# What does an immunity protein want from a small binder?

The target is an Imm63 family immunity protein from Pseudomonadota, and the sequence used here may be just one domain of it. Immunity proteins generally protect bacteria from toxins made by themselves or their relatives. The binder is a 70-residue minibinder, changed one round at a time, with each round starting from the best design so far, the working design. Every structure and every outcome below is computed; nothing has been measured at the bench.

Target sequence: MVASIHEIQSMVDELGKIVDAPKSSLIVLSAPADDGAPYVELHDNSFSYVSSERGYEIYNKSTGSLDELLYWIMSRVVRQMAVKYELDNRAGNCDTRRVYFSRFVQLLGEIKPEWAELARQDVDEILKSSPYLDS

Starting binder: SKEEDKKVRKKVKKYAKRKLKKYKKSKDFTKKKAVVRVMLSLMNKYDIPLRYYSVVIDTVEEVVEEFFKN

Co-folded model of the target and the binder:
């Protein structure tokens, strides 16, 4: 095990400060709330990031990389911030995803420059099959 | 997929309706504020992936619009 839940929470708190993330969004769960909110499971050589609701698993992803786990956690935090930003800064006659995706990439890059590229890749993958549709 | 979008819409509609019944008791209950509160509540509660943003926001706005017609 390369990190504890307390160490992960401390790192998430520090990363959240960089972008002034809401404190409530930074709470790292270590047991299922069973309402869709994800939690972290620690294993000997890996981490699982798991979401479940009413006894049904929604997703379960695993990684051996602490950086990748932190990216998943902070991506969720940043998605919340990007929604708020988009709703507060709506551009008329544009696909709403333009502001949302741009803010998502921007904030992740502010936290960690390498994460901007990962975020760009996530966005580009979506746009391949669902290009922007302005009207 | 189209089937996943349907599942997401159903879940979001149920959640939004429940939250709106709760929020309508607030002093400053307007369409704009309702959309913001429901979206932030959804995003905070669930780990909604990037690709679902459009279907989620469209659904929330639809539910809010219908709620305020009453």
């Amino acid at each position: 095990m390369v990190a504890s839940i307390h160490e992960i929470q401390s790192m998430v708190d520090e990363l959240g400060k960089i972008v002034d993330a809401p404190k409530s969004s930074l709470i790292v769960l270590s047991a299922p709330a069973d309402d869709g909110a994800p939690y972290v499971e620690l294993h000997d050589n890996s981490f699982s990031y798991v979401s479940s609701e009413r006894g049904y698993e929604i997703y379960n992803k695993s990684t051996g990389s602490l950086d990748e786990l932190l990216y998943w956690i902070m991506s969720r935090v940043v998605r919340q911030m990007a929604v708020k930003y988009e709703l507060d800064n709506r551009a008329g006659n544009c696909d709403t995803r333009r502001v949302y995706f741009s803010r998502f990439v921007q904030l992740l890059g502010e936290i960690k420059p390498e994460w901007a590229e990962l975020a760009r890749q996530d966005v580009d993958e979506i746009l391949k099959s669902s290009p922007y549709l302005d009207s | 997929s189209k089937e996943e979008d349907k599942k997401v819409r159903k879940k979001v509609k149920k959640y939004a309706k429940r939250k709106l019944k709760k929020y309508k008791k607030s002093k400053d209950f307007t369409k704009k504020k309702a959309v913001v509160r429901v979206m932030l509540s959804l995003m905070n509660k669930y780990d909604i992936p990037l690709r679902y943003y459009s279907v989620v926001i469209d659904t929330v706005e639809e539910v809010v619009e219908e709620f305020f017609k009453n």

The site is mostly helical. The target's V83, L87, Y100, F101, F104 and I126 offer greasy or aromatic surface, while its R76, R79, R90 and R97 add positive charge. Strand residues E53 and Y59 and a loop around D35 to P38 line another side. In the starting model, the binder covers this with helix 2, helix 3 and the loop between them.

## 1. Y53F with E61A

Would Y53F and E61A together leave the binder holding the target any differently? Yes, far more weakly, by prediction, so the working design stays as it is. Both residues sit on helix 3. Y53 packs on the target's V83, E86, T96 and Y100 and hydrogen-bonds to E86; F53 keeps V83 and Y100, and touches R79, but cannot make that bond. E61 has a salt bridge with the target's R90, and A61 has no steady contact. The lost polar partners probably matter, though the pair can't be split.

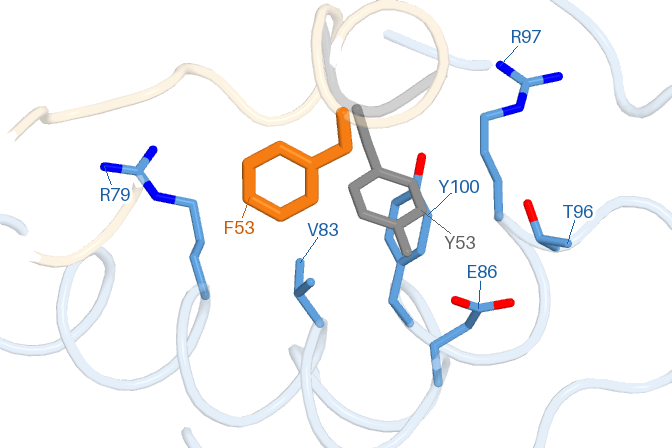
Y53F in close-up, with the old side chain gray, the new one orange and target residues such as V83, E86 and Y100 blue. These views use one predicted model apiece and draw its polar contacts as dashes; some don't hold up in repeat predictions, and the text doesn't count them.

## 2. D47S with E61H

Are D47S and E61H something you'd regret ordering, binding-wise? Probably: predicted binding gets far worse, and neither is kept. In the loop, D47 hydrogen-bonds to the target's Y59, packs on Y59 and R76, and forms a salt bridge with R79. S47 has no steady contact. On helix 3, H61 only grazes R90, where E61 has a salt bridge. Losing negative charge opposite two arginines is a likely reason, but the shares are unknown.

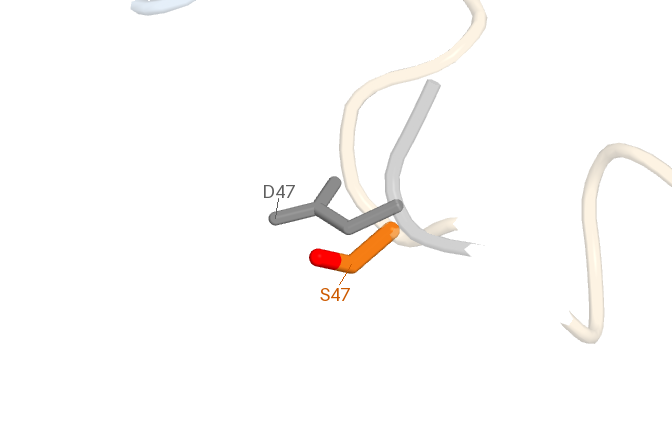
D47S in close-up, with the old binder laid onto the new pose and no target residue close enough to be drawn.

## 3. V35A with M39K

What happens to binding when the binder carries V35A and M39K? It probably stays level, and the working design is unchanged. Both sit on helix 2. V35 only grazes the target's L87, and A35 has no steady contact. M39 packs on V83 and L87; K39 keeps L87 but comes near R90, a like charge. Lysine's long carbon chain may be enough to cover L87. Small contacts come and go nearby, including a new backbone hydrogen bond from N44 to the target's Q80.

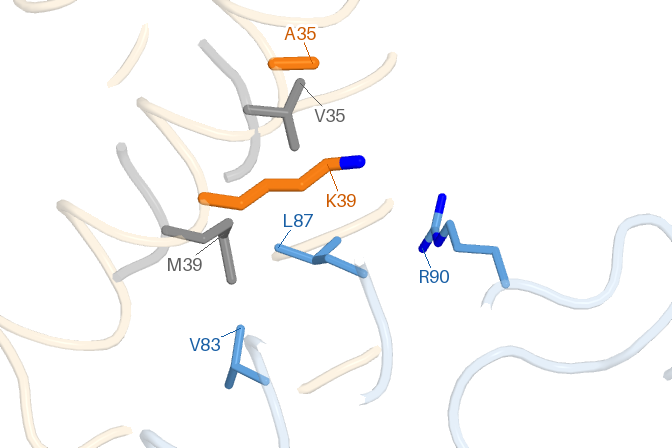
M39K and V35A in close-up, with the target's V83, L87 and R90.

## 4. E61Y

Classify the effect of E61Y on binding: increased, decreased or unchanged? Essentially unchanged, the model predicts, so E61 remains. This helix 3 position faces the target's R90. Glutamate meets it with a salt bridge, whereas tyrosine hydrogen-bonds to it and packs against it. A polar, aromatic side chain can apparently stand in for the charge here.

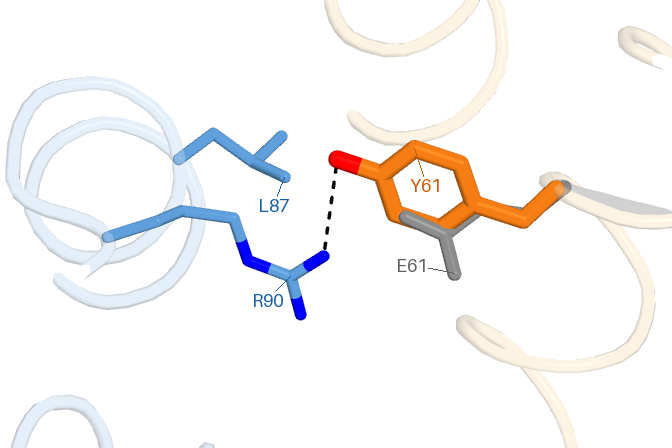
E61Y in close-up, with the target's L87 and R90.

## 5. Y53A with I57S

Would Y53A and I57S together change how the binder holds the target? Yes, it is predicted to bind far more weakly, and the working design stands. On helix 3, Y53 makes the packing and the E86 hydrogen bond described in round 1, while I57 lightly touches the target's L87, R90 and T96. For the variant, the model gives no reliable placement, so new contacts can't be read. Removing a large aromatic side chain is a plausible cause, but I57S may contribute.

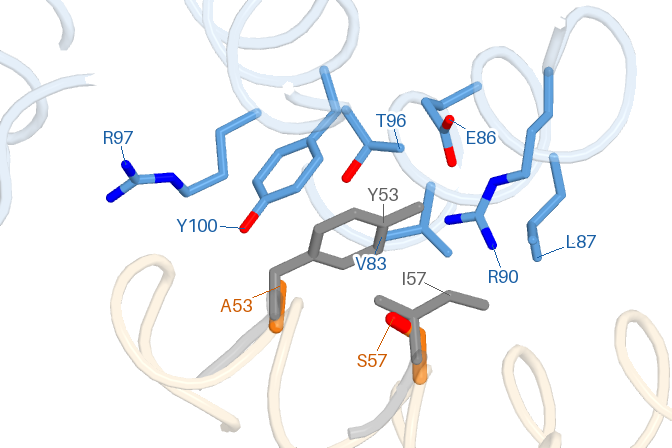
Y53A and I57S in close-up, with target residues including V83, E86, L87 and Y100.

## 6. K45R with D47E

Are K45R and D47E something you'd regret ordering? No, predicted binding improves, and both go into the working design. At the end of helix 2, K45 packs on the target's D35 and shares a backbone hydrogen bond with A37; R45 packs on I58 instead. In the loop, D47 gives up its contacts with Y59, R76 and R79, and E47 makes no steady ones. The binder also shifts, gaining salt bridges from K19 to the target's E53 and from K32 to D88. Those may help, but the contacts don't settle why this pair wins, or which member matters.

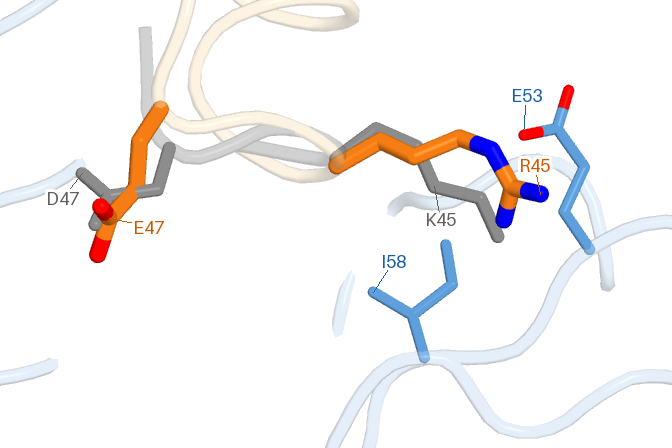
K45R and D47E in close-up, with the old binder laid onto the new pose and the target's E53 and I58.

## 7. L50K

What happens to binding when the binder carries L50K? It probably deteriorates, and by a lot, so L50 stays. In the shifted working design, this helix 3 leucine packs on the target's Y100 and I126, and its backbone hydrogen-bonds to R97. K50 keeps only I126. A charged side chain is probably a poor match for a greasy, aromatic patch.

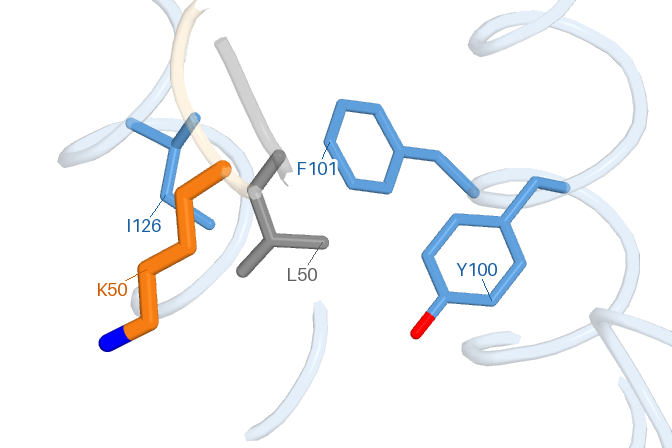
L50K in close-up, with the target's Y100, F101 and I126.

## 8. M43Y

Classify the effect of M43Y on binding. Increased, by prediction, and Y43 joins the working design. On helix 2, M43 packs on the target's V83 and Y100. Y43 keeps V83, and its backbone hydrogen-bonds to Q80. The pose shifts again: V36 and M39 regain L87 and L40 regains K84, while the K19 and K32 salt bridges disappear. The gain may come from this fuller helix 2 packing as much as from the tyrosine's own contacts.

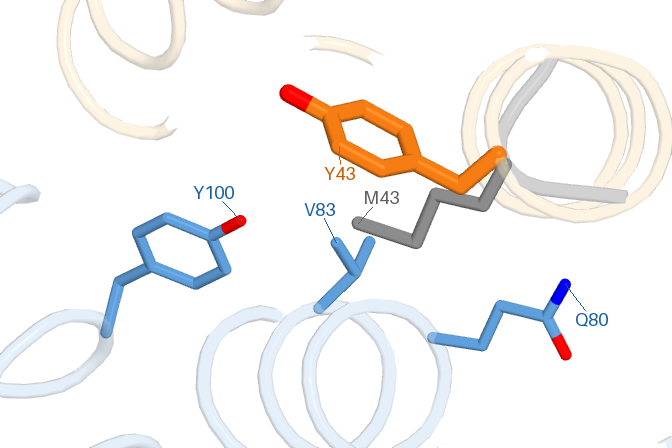
M43Y in close-up, with the old binder laid onto the new pose and the target's Q80, V83 and Y100.

## 9. I48A

Would I48A leave the binder holding the target any differently? Yes, far more weakly in the prediction, and I48 is retained. This loop residue only grazes the target's R79, and so does A48. The listed contacts therefore don't explain so large a loss.

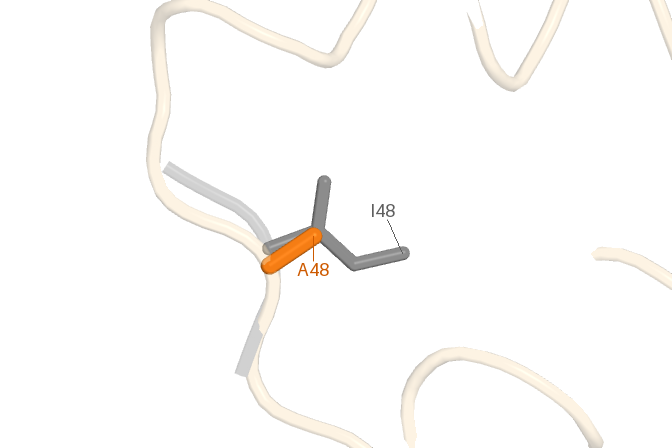
I48A in close-up, with no target residue close enough to be drawn.

## 10. E47D

Is E47D something you'd regret ordering? No, predicted binding improves, and aspartate returns to the loop of the working design. After the last shift, E47 does reach the target: it hydrogen-bonds to Y59, packs on Y59 and R79, and has salt bridges with K61 and R79. D47 drops K61 but keeps the Y59 bond and the R79 salt bridge, and packs on P38, Y59 and R76. Elsewhere, K11 gains a salt bridge with the target's E53, and S54 loses a hydrogen bond to R97. The shorter acid seems to suit this spot better.

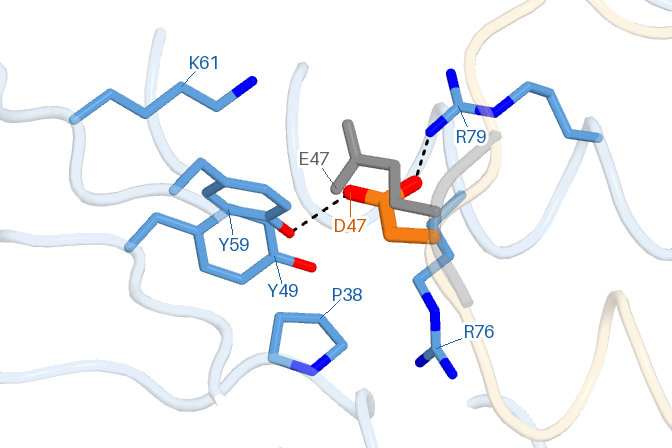
E47D in close-up, with target residues including P38, Y59, K61, R76 and R79.

## 11. D47E with I48V

What happens to binding when the binder carries D47E and I48V? It probably deteriorates, so neither is adopted. E47 goes back to its contacts with the target's Y59, K61 and R79, losing P38 and R76. V48 merely grazes R79, where I48 makes a backbone hydrogen bond. The K11 salt bridge with E53 and R45's backbone pairing with A37 vanish too. Round 10 already favors aspartate over glutamate here, which could account for the drop; what I48V adds is unclear.

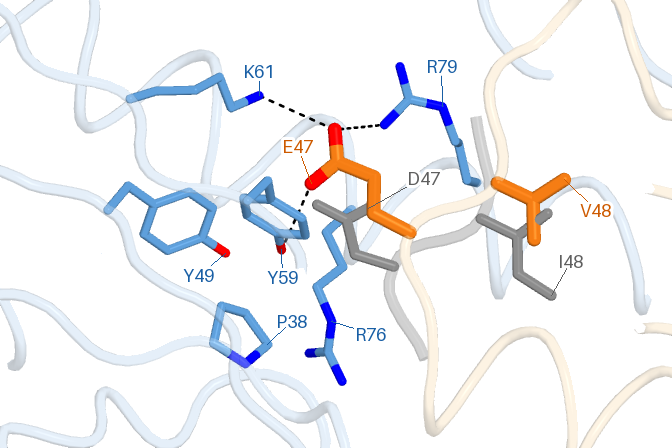
D47E and I48V in close-up, with target residues including P38, Y59, K61, R76 and R79.

## 12. V36L

Classify the effect of V36L on binding. Unchanged, or nearly so, by prediction, and V36 remains. On helix 2, V36 packs on the target's L87, and the longer L36 adds K84. S54 gains a hydrogen bond to R97, but R45 no longer packs on D35. These small trades may simply cancel out.

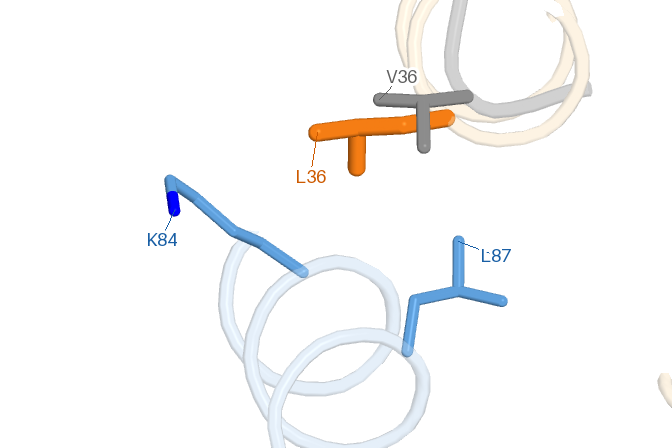
V36L in close-up, with the target's K84 and L87.

## 13. R51K

Would R51K leave the binder holding the target any differently? No, the prediction is essentially level, and R51 stays. Either side chain, on helix 3, packs on the target's I126. Both are long and positively charged, which probably makes them interchangeable here.

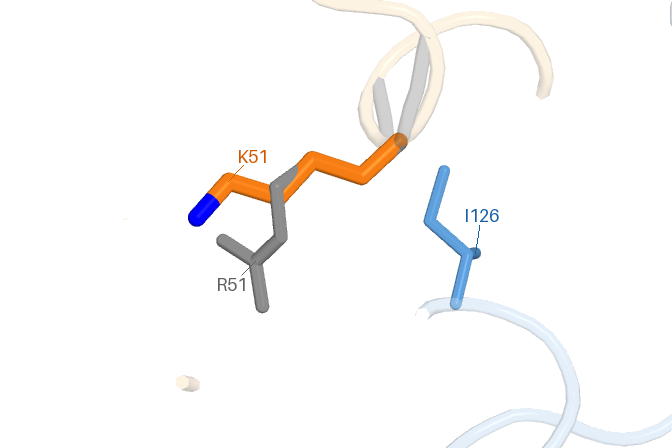
R51K in close-up, with the target's I126.

## 14. Y53E

Is Y53E something you'd regret ordering? Very probably: predicted binding gets far worse, and Y53 stays put. The helix 3 tyrosine packs on the target's V83, E86 and Y100 and hydrogen-bonds to E86. With E53 the model finds no trustworthy placement. Glutamate lacks the aromatic ring and would bring negative charge towards E86, a likely reason for the loss.

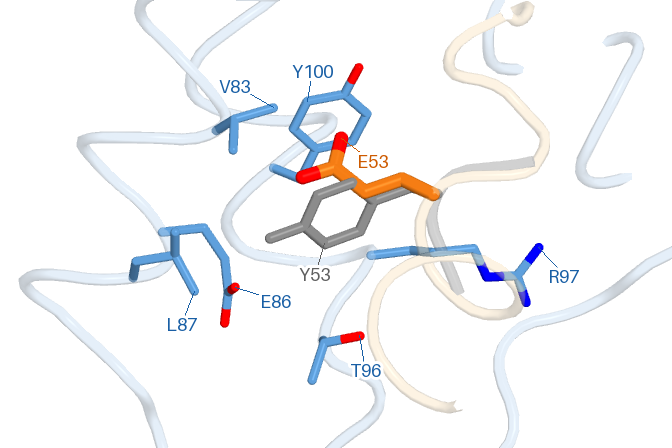
Y53E in close-up, with the variant laid onto the earlier design's pose and target residues including V83, E86 and Y100.

## 15. P49G

What happens to binding when the binder carries P49G? It probably stays level, and the working design keeps P49. At this loop position, proline and glycine alike only brush the target's R79, so there is little contact to lose.

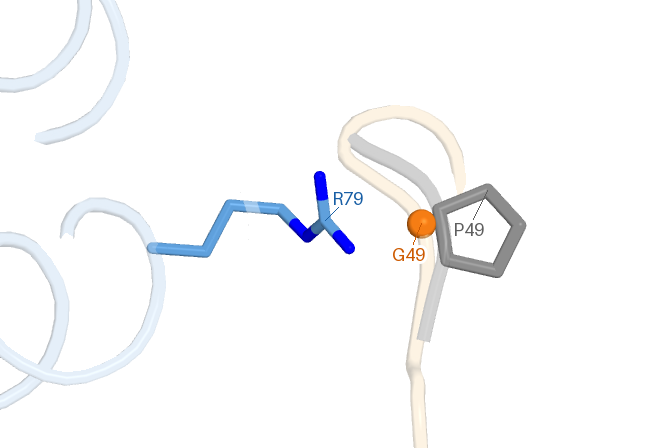
P49G in close-up, with the target's R79.

## 16. L50F

Classify the effect of L50F on binding. Decreased, and strongly, the model predicts, so L50 is kept. The helix 3 leucine packs on the target's R79, Y100, F101, F104 and I126. F50 holds on to Y100, F101 and I126 but loses R79 and F104, and R45 and Y46 lose contacts nearby. The larger ring probably fits this spot less well, greasy though it is.

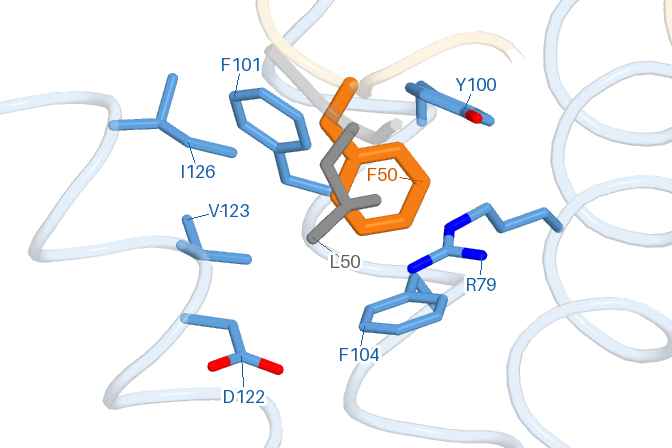
L50F in close-up, with target residues including R79, Y100, F101, F104 and I126.

## The best design, and what this target wants

The best design is the working design after round 10. It differs from the start only by M43Y and K45R, since position 47 went to glutamate and back. It is predicted to bind far better than the start.

Final binder: SKEEDKKVRKKVKKYAKRKLKKYKKSKDFTKKKAVVRVMLSLYNRYDIPLRYYSVVIDTVEEVVEEFFKN

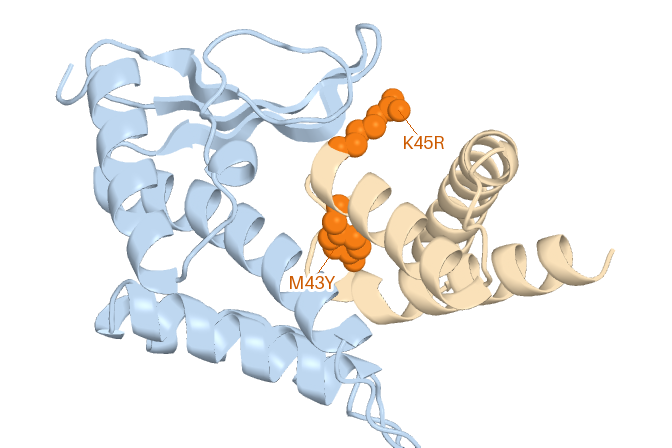
The whole final complex, with the target pale blue, the binder pale orange and the side chains that differ from the start as orange spheres.

The predictions favor a greasy helix 3 anchored by two residues. Position 50 wants leucine against the target's Y100, F101, F104 and I126; both lysine and phenylalanine look costly. Position 53 wants tyrosine, which combines packing on V83 and Y100 with a hydrogen bond to E86. Glutamate alone is predicted to fail there, and phenylalanine and alanine fare badly in pairs.

In the loop, position 47 favors a short acid facing Y59 and R79. Aspartate beats glutamate when tested alone, and serine does poorly alongside E61H. Isoleucine is the safe choice at 48, although the contacts don't say why.

On helix 2, tyrosine at 43 is favored over methionine. Arginine at 45 looks promising, and in the final model it reaches the target's D35 and E53, but it was never tested apart from D47E.

Other positions look more forgiving. R51K, V36L and P49G change little, as does V35A with M39K. At 61, tyrosine can replace glutamate opposite R90, while alanine and histidine appear only in losing pairs. What the predictions warn against most is putting charge into the greasy helix 3 contacts, or trading away the tyrosine at 53.